Engineer: The surface this binder covers is mostly loops, with some strand, on a bacterial SET domain-containing protein. The binder is a helical minibinder of 79 residues.

Target: MPLDLVNSSDSHPVTDNASETARHPRYYHKLCPPFLNEPTRDKVQVIRTHDGKGEGLISLVDVAEGEVVFRFFGPVQSEQSLFTLQQAPGHYVSDPLVMGKVLHSCDPNMACDMSTLTFTARRDIKAGEFLTMDYETTEDELFRSFTCGCGAETCRGAIRGRAFRRP

Starting binder: MKIKDLNENDDFFIELRKHLGEEAYEKLKKKFKKKGYISKLEQQLYRFMVAIAEQAKEKGKEFDFEKQLKIIEESVKNA

Folding the sequences together gives this model.
Amino acid sequence: MPLDLVNSSDSHPVTDNASETARHPRYYHKLCPPFLNEPTRDKVQVIRTHDGKGEGLISLVDVAEGEVVFRFFGPVQSEQSLFTLQQAPGHYVSDPLVMGKVLHSCDPNMACDMSTLTFTARRDIKAGEFLTMDYETTEDELFRSFTCGCGAETCRGAIRGRAFRRP
Amino acid sequence: MKIKDLNENDDFFIELRKHLGEEAYEKLKKKFKKKGYISKLEQQLYRFMVAIAEQAKEKGKEFDFEKQLKIIEESVKNA
Repeated sequence: MPLDLVNSSDSHPVTDNASETARHPRYYHKLCPPFLNEPTRDKVQVIRTHDGKGEGLISLVDVAEGEVVFRFFGPVQSEQSLFTLQQAPGHYVSDPLVMGKVLHSCDPNMACDMSTLTFTARRDIKAGEFLTMDYETTEDELFRSFTCGCGAETCRGAIRGRAFRRP
Repeated sequence: MKIKDLNENDDFFIELRKHLGEEAYEKLKKKFKKKGYISKLEQQLYRFMVAIAEQAKEKGKEFDFEKQLKIIEESVKNA
């Protein structure tokens, strides 16, 4: 799993070369057939987190509540790893390019549907916001547990996976 | 894609060789010829591997071909 949600004040996007973005906007290689709502560099930017421990995603556009933020793709593997999300026990989708860099928040702005591999906005998202999900909505056990610093009023602190949460 | 009609000038094979290197490409070629067929899902997964290799190169990081190959093989088995 990517690292905790970090303060974004010092982690501004550094890729503002409009010519390069216009020529190669896709995260998936040009040989990959394009698909509807795939992530593109004009809408989603990978950025180094404030604490330098990893990467996160920032939205470059406003996204209205209920709208698709992006869909993703990756192989399904039987073992959990740093850049996977659980589709079912023993079935993990691996995407180190984009999906695997979504950070955790206990009050996230996206919901993830692992049956359709889709992130949907849980509320209006403004350009500049980090894109986040609640890892405990997909992961029975996290690959790497951590102490969350998301700052949400409802922050659960220790994040280990939904199997360890009280009913 | 039927492998009995393998065309190394196909963009799929050209890009695999270019981005994964000669050794990895030869291993994949042998694997594909032994299977006799590459499904659309397999082609998509190997194209995804190229994307991972390209990102590693852009970031100055090593690309772990054997790890990614195992992931793809398992994904195909689970499909």

Analyst: Binder helix 3 lies across target F73, P75, P96 and L97 and reaches the loop from Y28 to C32. Helix 1 also meets that loop, while helix 4 follows target P75 to S78. All structures and binding effects here are computed predictions, not measurements.

Engineer: The first step is H19Y, where the helix 1 histidine only grazes target H29. Does it give better affinity than the start?

Analyst: No, predicted affinity is about equal, so the start remains the working design. Tyrosine rests against H29, but binder I71 loses target Q77, and binder K61 approaches the similarly charged target R48. These changes may cancel.

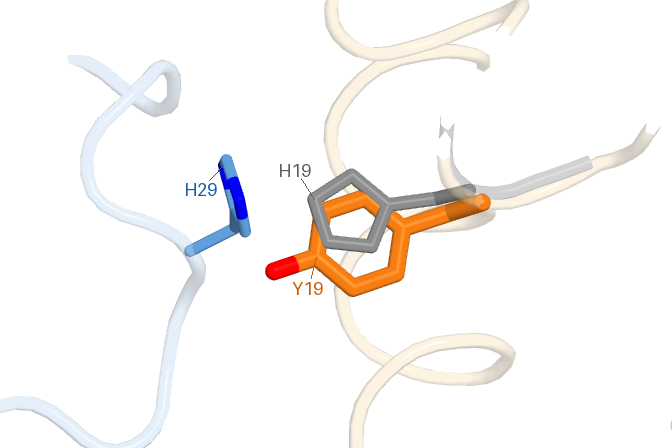
H19Y beside target H29, with the old binder laid onto the new pose, the old side chain gray, the new one orange and target residues blue. Throughout, dashed lines are the polar contacts of just the one model drawn; some don't hold up in repeat predictions, and the text doesn't count them.

Engineer: Binder L45, in helix 3, sits against target F73 and P75. Is binding enhanced by L45Q?

Analyst: No, predicted binding is diminished. The variant has no reliable placement, but a polar amide probably suits those two nonpolar rings less well than leucine.

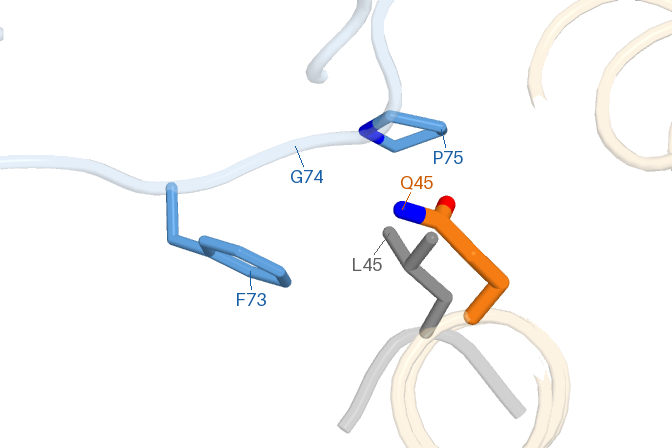
L45Q with target F73, G74 and P75.

Engineer: Binder F48, in helix 3, touches target Y28, F73 to P75, and D95 to L97. Does F48K bind more poorly, as my colleague thinks?

Analyst: Yes, it is predicted to bind far more poorly, and its pose is uncertain. The likely cost is trading a broad ring for a charged chain in a largely nonpolar pocket.

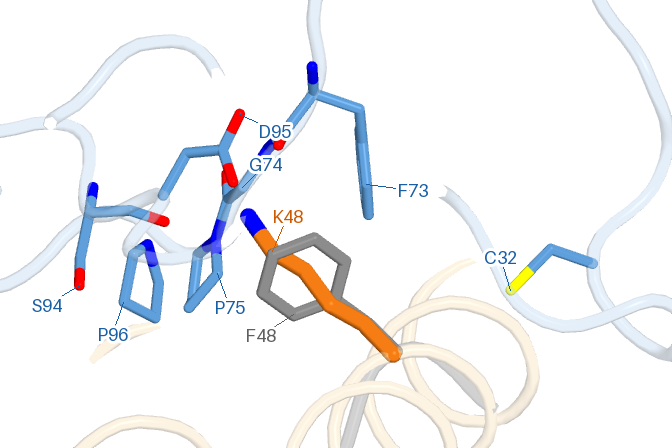
F48K laid onto the earlier design's pose, with target residues including F73, P75 and D95.

Engineer: Does F48L, in that same pocket, give better affinity than the working design?

Analyst: No, predicted affinity is poorer, though the drop is smaller than with lysine. No dependable pose emerges. Leucine stays nonpolar but presumably fills less of the pocket.

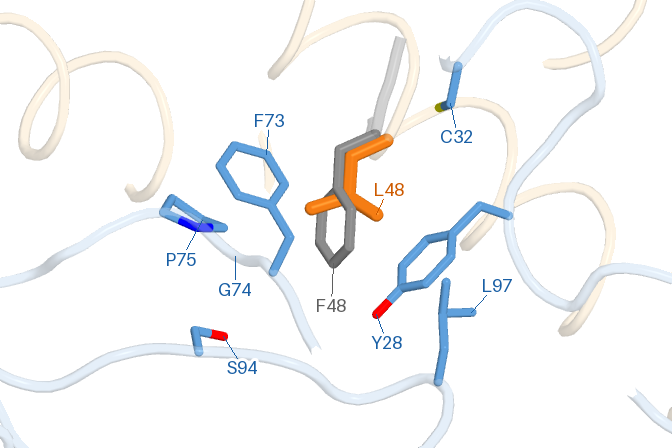
F48L with target residues including Y28, F73, P75 and L97.

Engineer: Binder E74, in helix 4, touches target Q77 and S78, hydrogen bonding to the serine's backbone and side chain. Does E74D enhance binding?

Analyst: Yes, modelled binding is enhanced, and E74D joins the working design. Aspartate makes the same contacts, so they don't explain the gain. Perhaps a shorter chain gives up less freedom in forming those bonds.

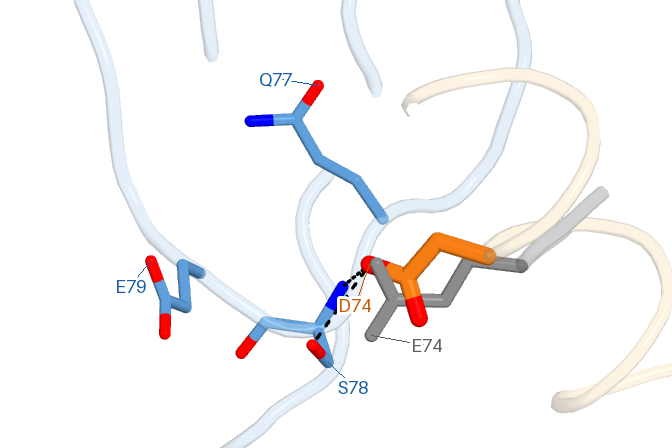
E74D with target Q77, S78 and E79.

Engineer: Binder N78, also in helix 4, just brushes target V76 to S78 and G90. My colleague expects N78K to weaken binding. Does it?

Analyst: Yes, the prediction agrees. Lysine hydrogen bonds to target S78 and the G90 backbone, and touches H91. However, binder H19 and E54 lose target H29, and binder V50 loses target L31. The local gains may come at the expense of the fit elsewhere.

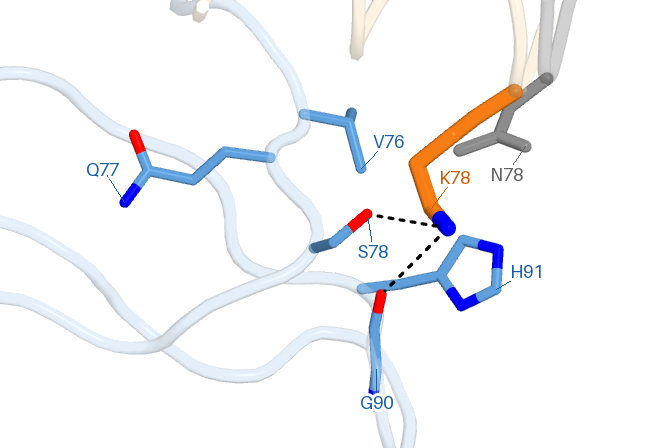
N78K with target residues including S78, G90 and H91.

Engineer: Binder A51, in helix 3, lies against target Y28 and H29. Does A51L improve affinity?

Analyst: No, predicted affinity is far poorer, with no trustworthy pose. Leucine is probably too bulky where the helix comes this close to the target.

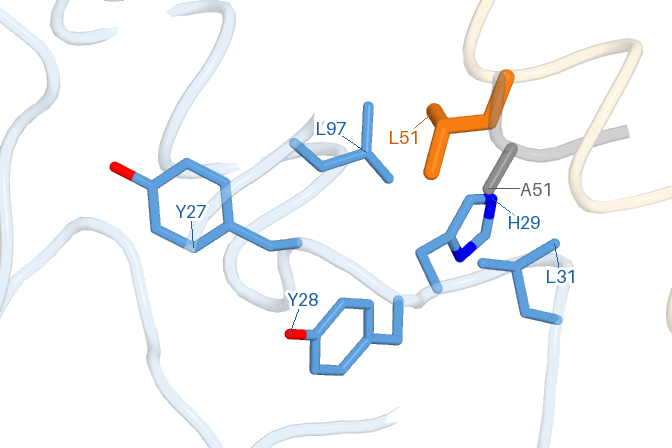
A51L with target residues including Y28, H29 and L97.

Engineer: Its neighbor I52 contacts target P96 and L97. Is binding enhanced by I52P?

Analyst: No, computed binding is greatly diminished, and the placement is unresolved. Proline lacks the backbone hydrogen a helix needs, so it likely distorts helix 3 while also removing isoleucine's packing.

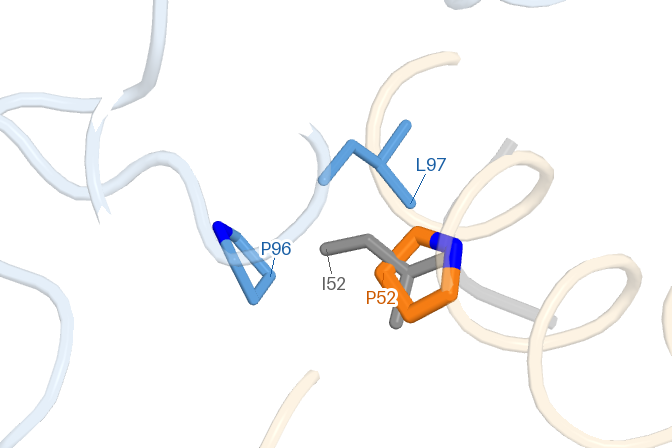
I52P with target P96 and L97.

Engineer: L45G changes the binder leucine that meets target F73 and P75. Is my colleague right to expect poorer binding?

Analyst: Yes, far poorer in the prediction, without a reliable pose. Glycine fares worse than glutamine, plausibly because it removes the side chain altogether and loosens the helix.

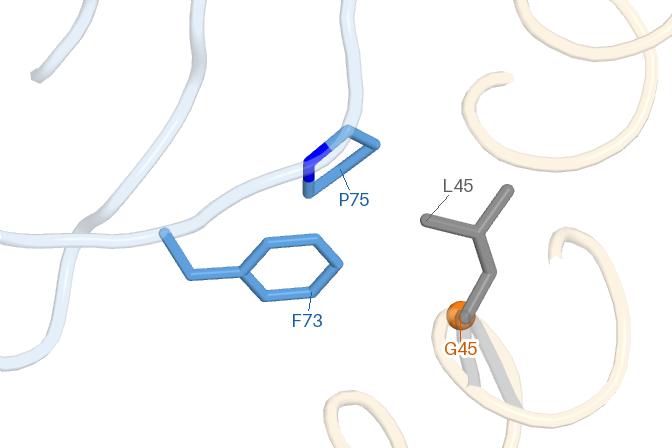
L45G laid onto the earlier design's pose, with target F73 and P75.

Engineer: Binder E15, in helix 1, leans on target L31. Does E15Y give better affinity?

Analyst: No, expected affinity is far poorer. The pose is too uncertain for contacts to explain why, though the ring may be too large to fit beside this loop.

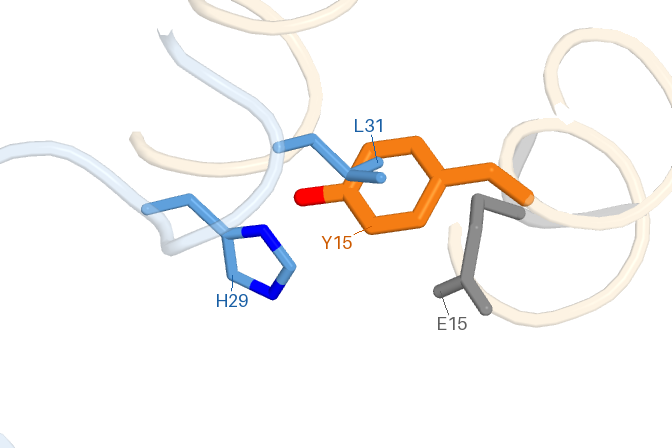
E15Y laid onto the earlier design's pose, with target H29 and L31.

Engineer: Binder R47, in helix 3, touches target L31 and C32 and hydrogen bonds to the L31 backbone. Does R47K enhance binding?

Analyst: No, predicted binding is diminished. Lysine keeps those contacts, and binder E15 gains a hydrogen bond to target H29. But binder H19 and E54 lose H29, and binder V50 loses L31. A shorter chain may bring the charge unfavorably close to a nonpolar patch.

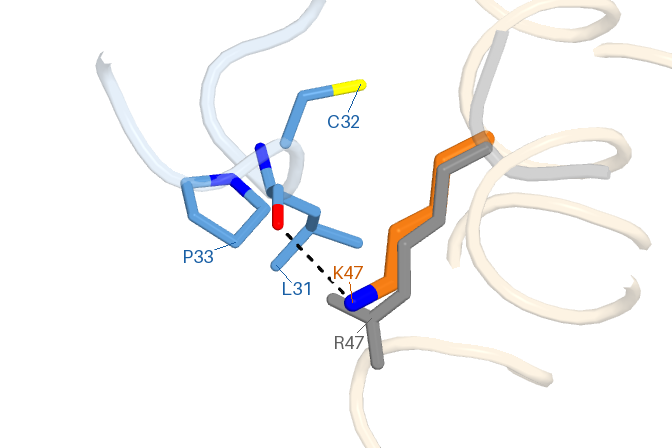
R47K with target L31, C32 and P33.

Engineer: Binder Q44, in helix 3, rests on target F73. My colleague thinks Q44R binds more poorly. Is that so?

Analyst: No, it is predicted to bind more strongly, and the working design becomes Q44R/E74D. Arginine still touches F73 and gains no new partner, so the cause is unclear. Its long chain and flat charged tip may suit the aromatic ring.

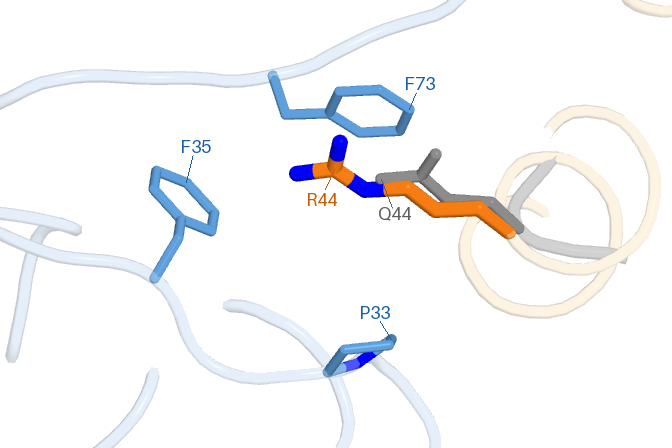
Q44R with target P33, F35 and F73.

Engineer: R47L replaces the binder arginine that touches target L31 and C32 and bonds to the L31 backbone. Does this substitution give better affinity?

Analyst: Yes, predicted affinity is far better, and R47L is carried forward. Leucine gives up the hydrogen bond but contacts target H29 as well as L31 and C32. Binder D11 now reaches L31, and binder E15 hydrogen bonds to H29, while binder A51 and E54 lose H29. The E15 bond also appears with lysine, so the likelier explanation is an uncharged, nonpolar side chain matching this patch.

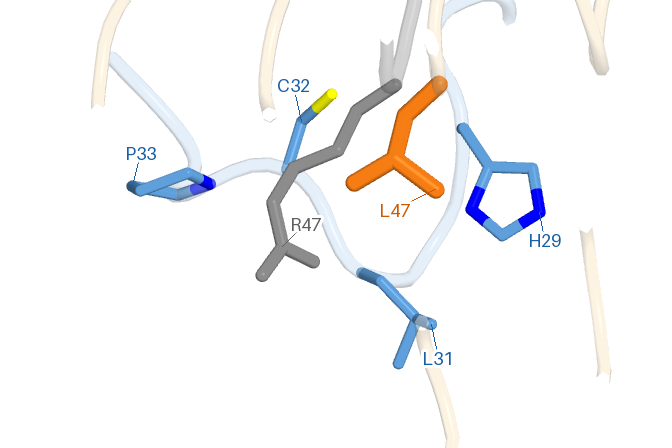
R47L with target H29, L31, C32 and P33.

Engineer: In this working design, binder F48 still contacts target Y28, F73 to P75, and D95 to L97. Is binding enhanced by F48K here?

Analyst: No, modelled binding is diminished, though less sharply than before. Lysine now has a defined pose, forming a salt bridge with target D95 and a hydrogen bond to the F73 backbone, but losing Y28 and P96. Those polar bonds apparently cannot replace the ring's packing. The three retained substitutions may together help hold the binder in place.

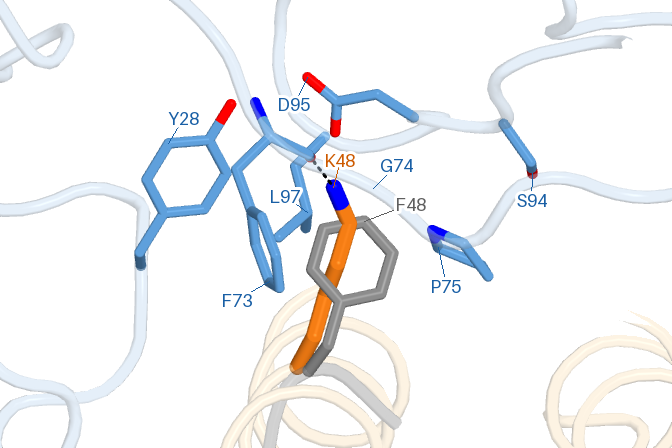
F48K with target residues including Y28, F73, P75 and D95.

Engineer: Binder D11, in helix 1, touches target L31. Does D11P bind more poorly, as my colleague suspects?

Analyst: No, predicted binding is comparable, and D11 stays. Proline also touches L31, suggesting that this contact depends little on side chain chemistry.

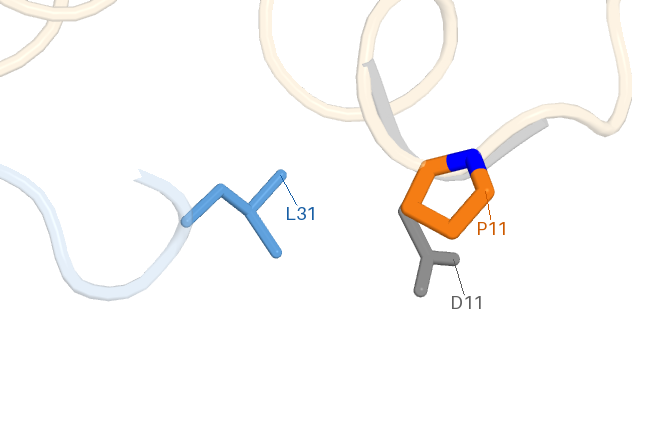
D11P with target L31.

Engineer: Which design comes out best overall?

Analyst: Q44R/R47L/E74D, which is predicted to bind far better than the start and has a confidently modelled interface.

Its sequence: MKIKDLNENDDFFIELRKHLGEEAYEKLKKKFKKKGYISKLEQRLYLFMVAIAEQAKEKGKEFDFEKQLKIIEDSVKNA

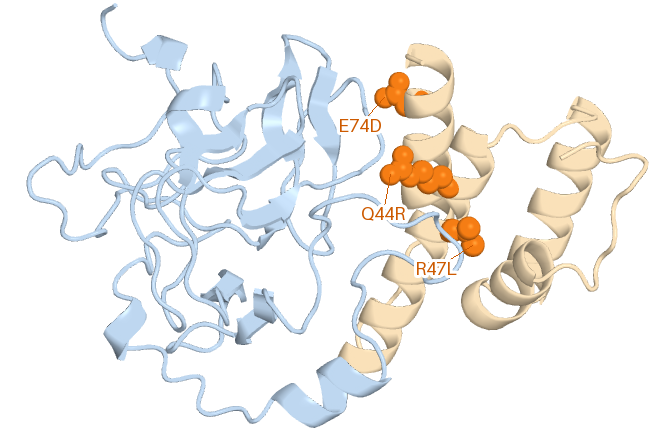
The whole final complex, with the target pale blue, the binder pale orange and the Q44R/R47L/E74D side chains as orange spheres.

Engineer: What does this target want from a binder?

Analyst: The predictions favor a nonpolar face on binder helix 3. That means an aromatic F48 in the central pocket, L45 against target F73 and P75, I52 against target P96 and L97, and a small A51. At binder position 47, leucine suits the loop around target L31 better than either positive residue, whereas position 44 does better with arginine than glutamine beside target F73.

On the flanks, they favor binder D74 hydrogen bonding to target S78, and keeping binder E15 beside target H29 and L31. Binder positions 11 and 19 tolerate the substitutions tried.

They argue against lysine at binder positions 47, 48 or 78, leucine at 48, glutamine or glycine at 45, added bulk at 15 or 51, and proline at 52. New hydrogen bonds or salt bridges are not enough to raise predicted affinity in the lysine variants, each of which also loses packing.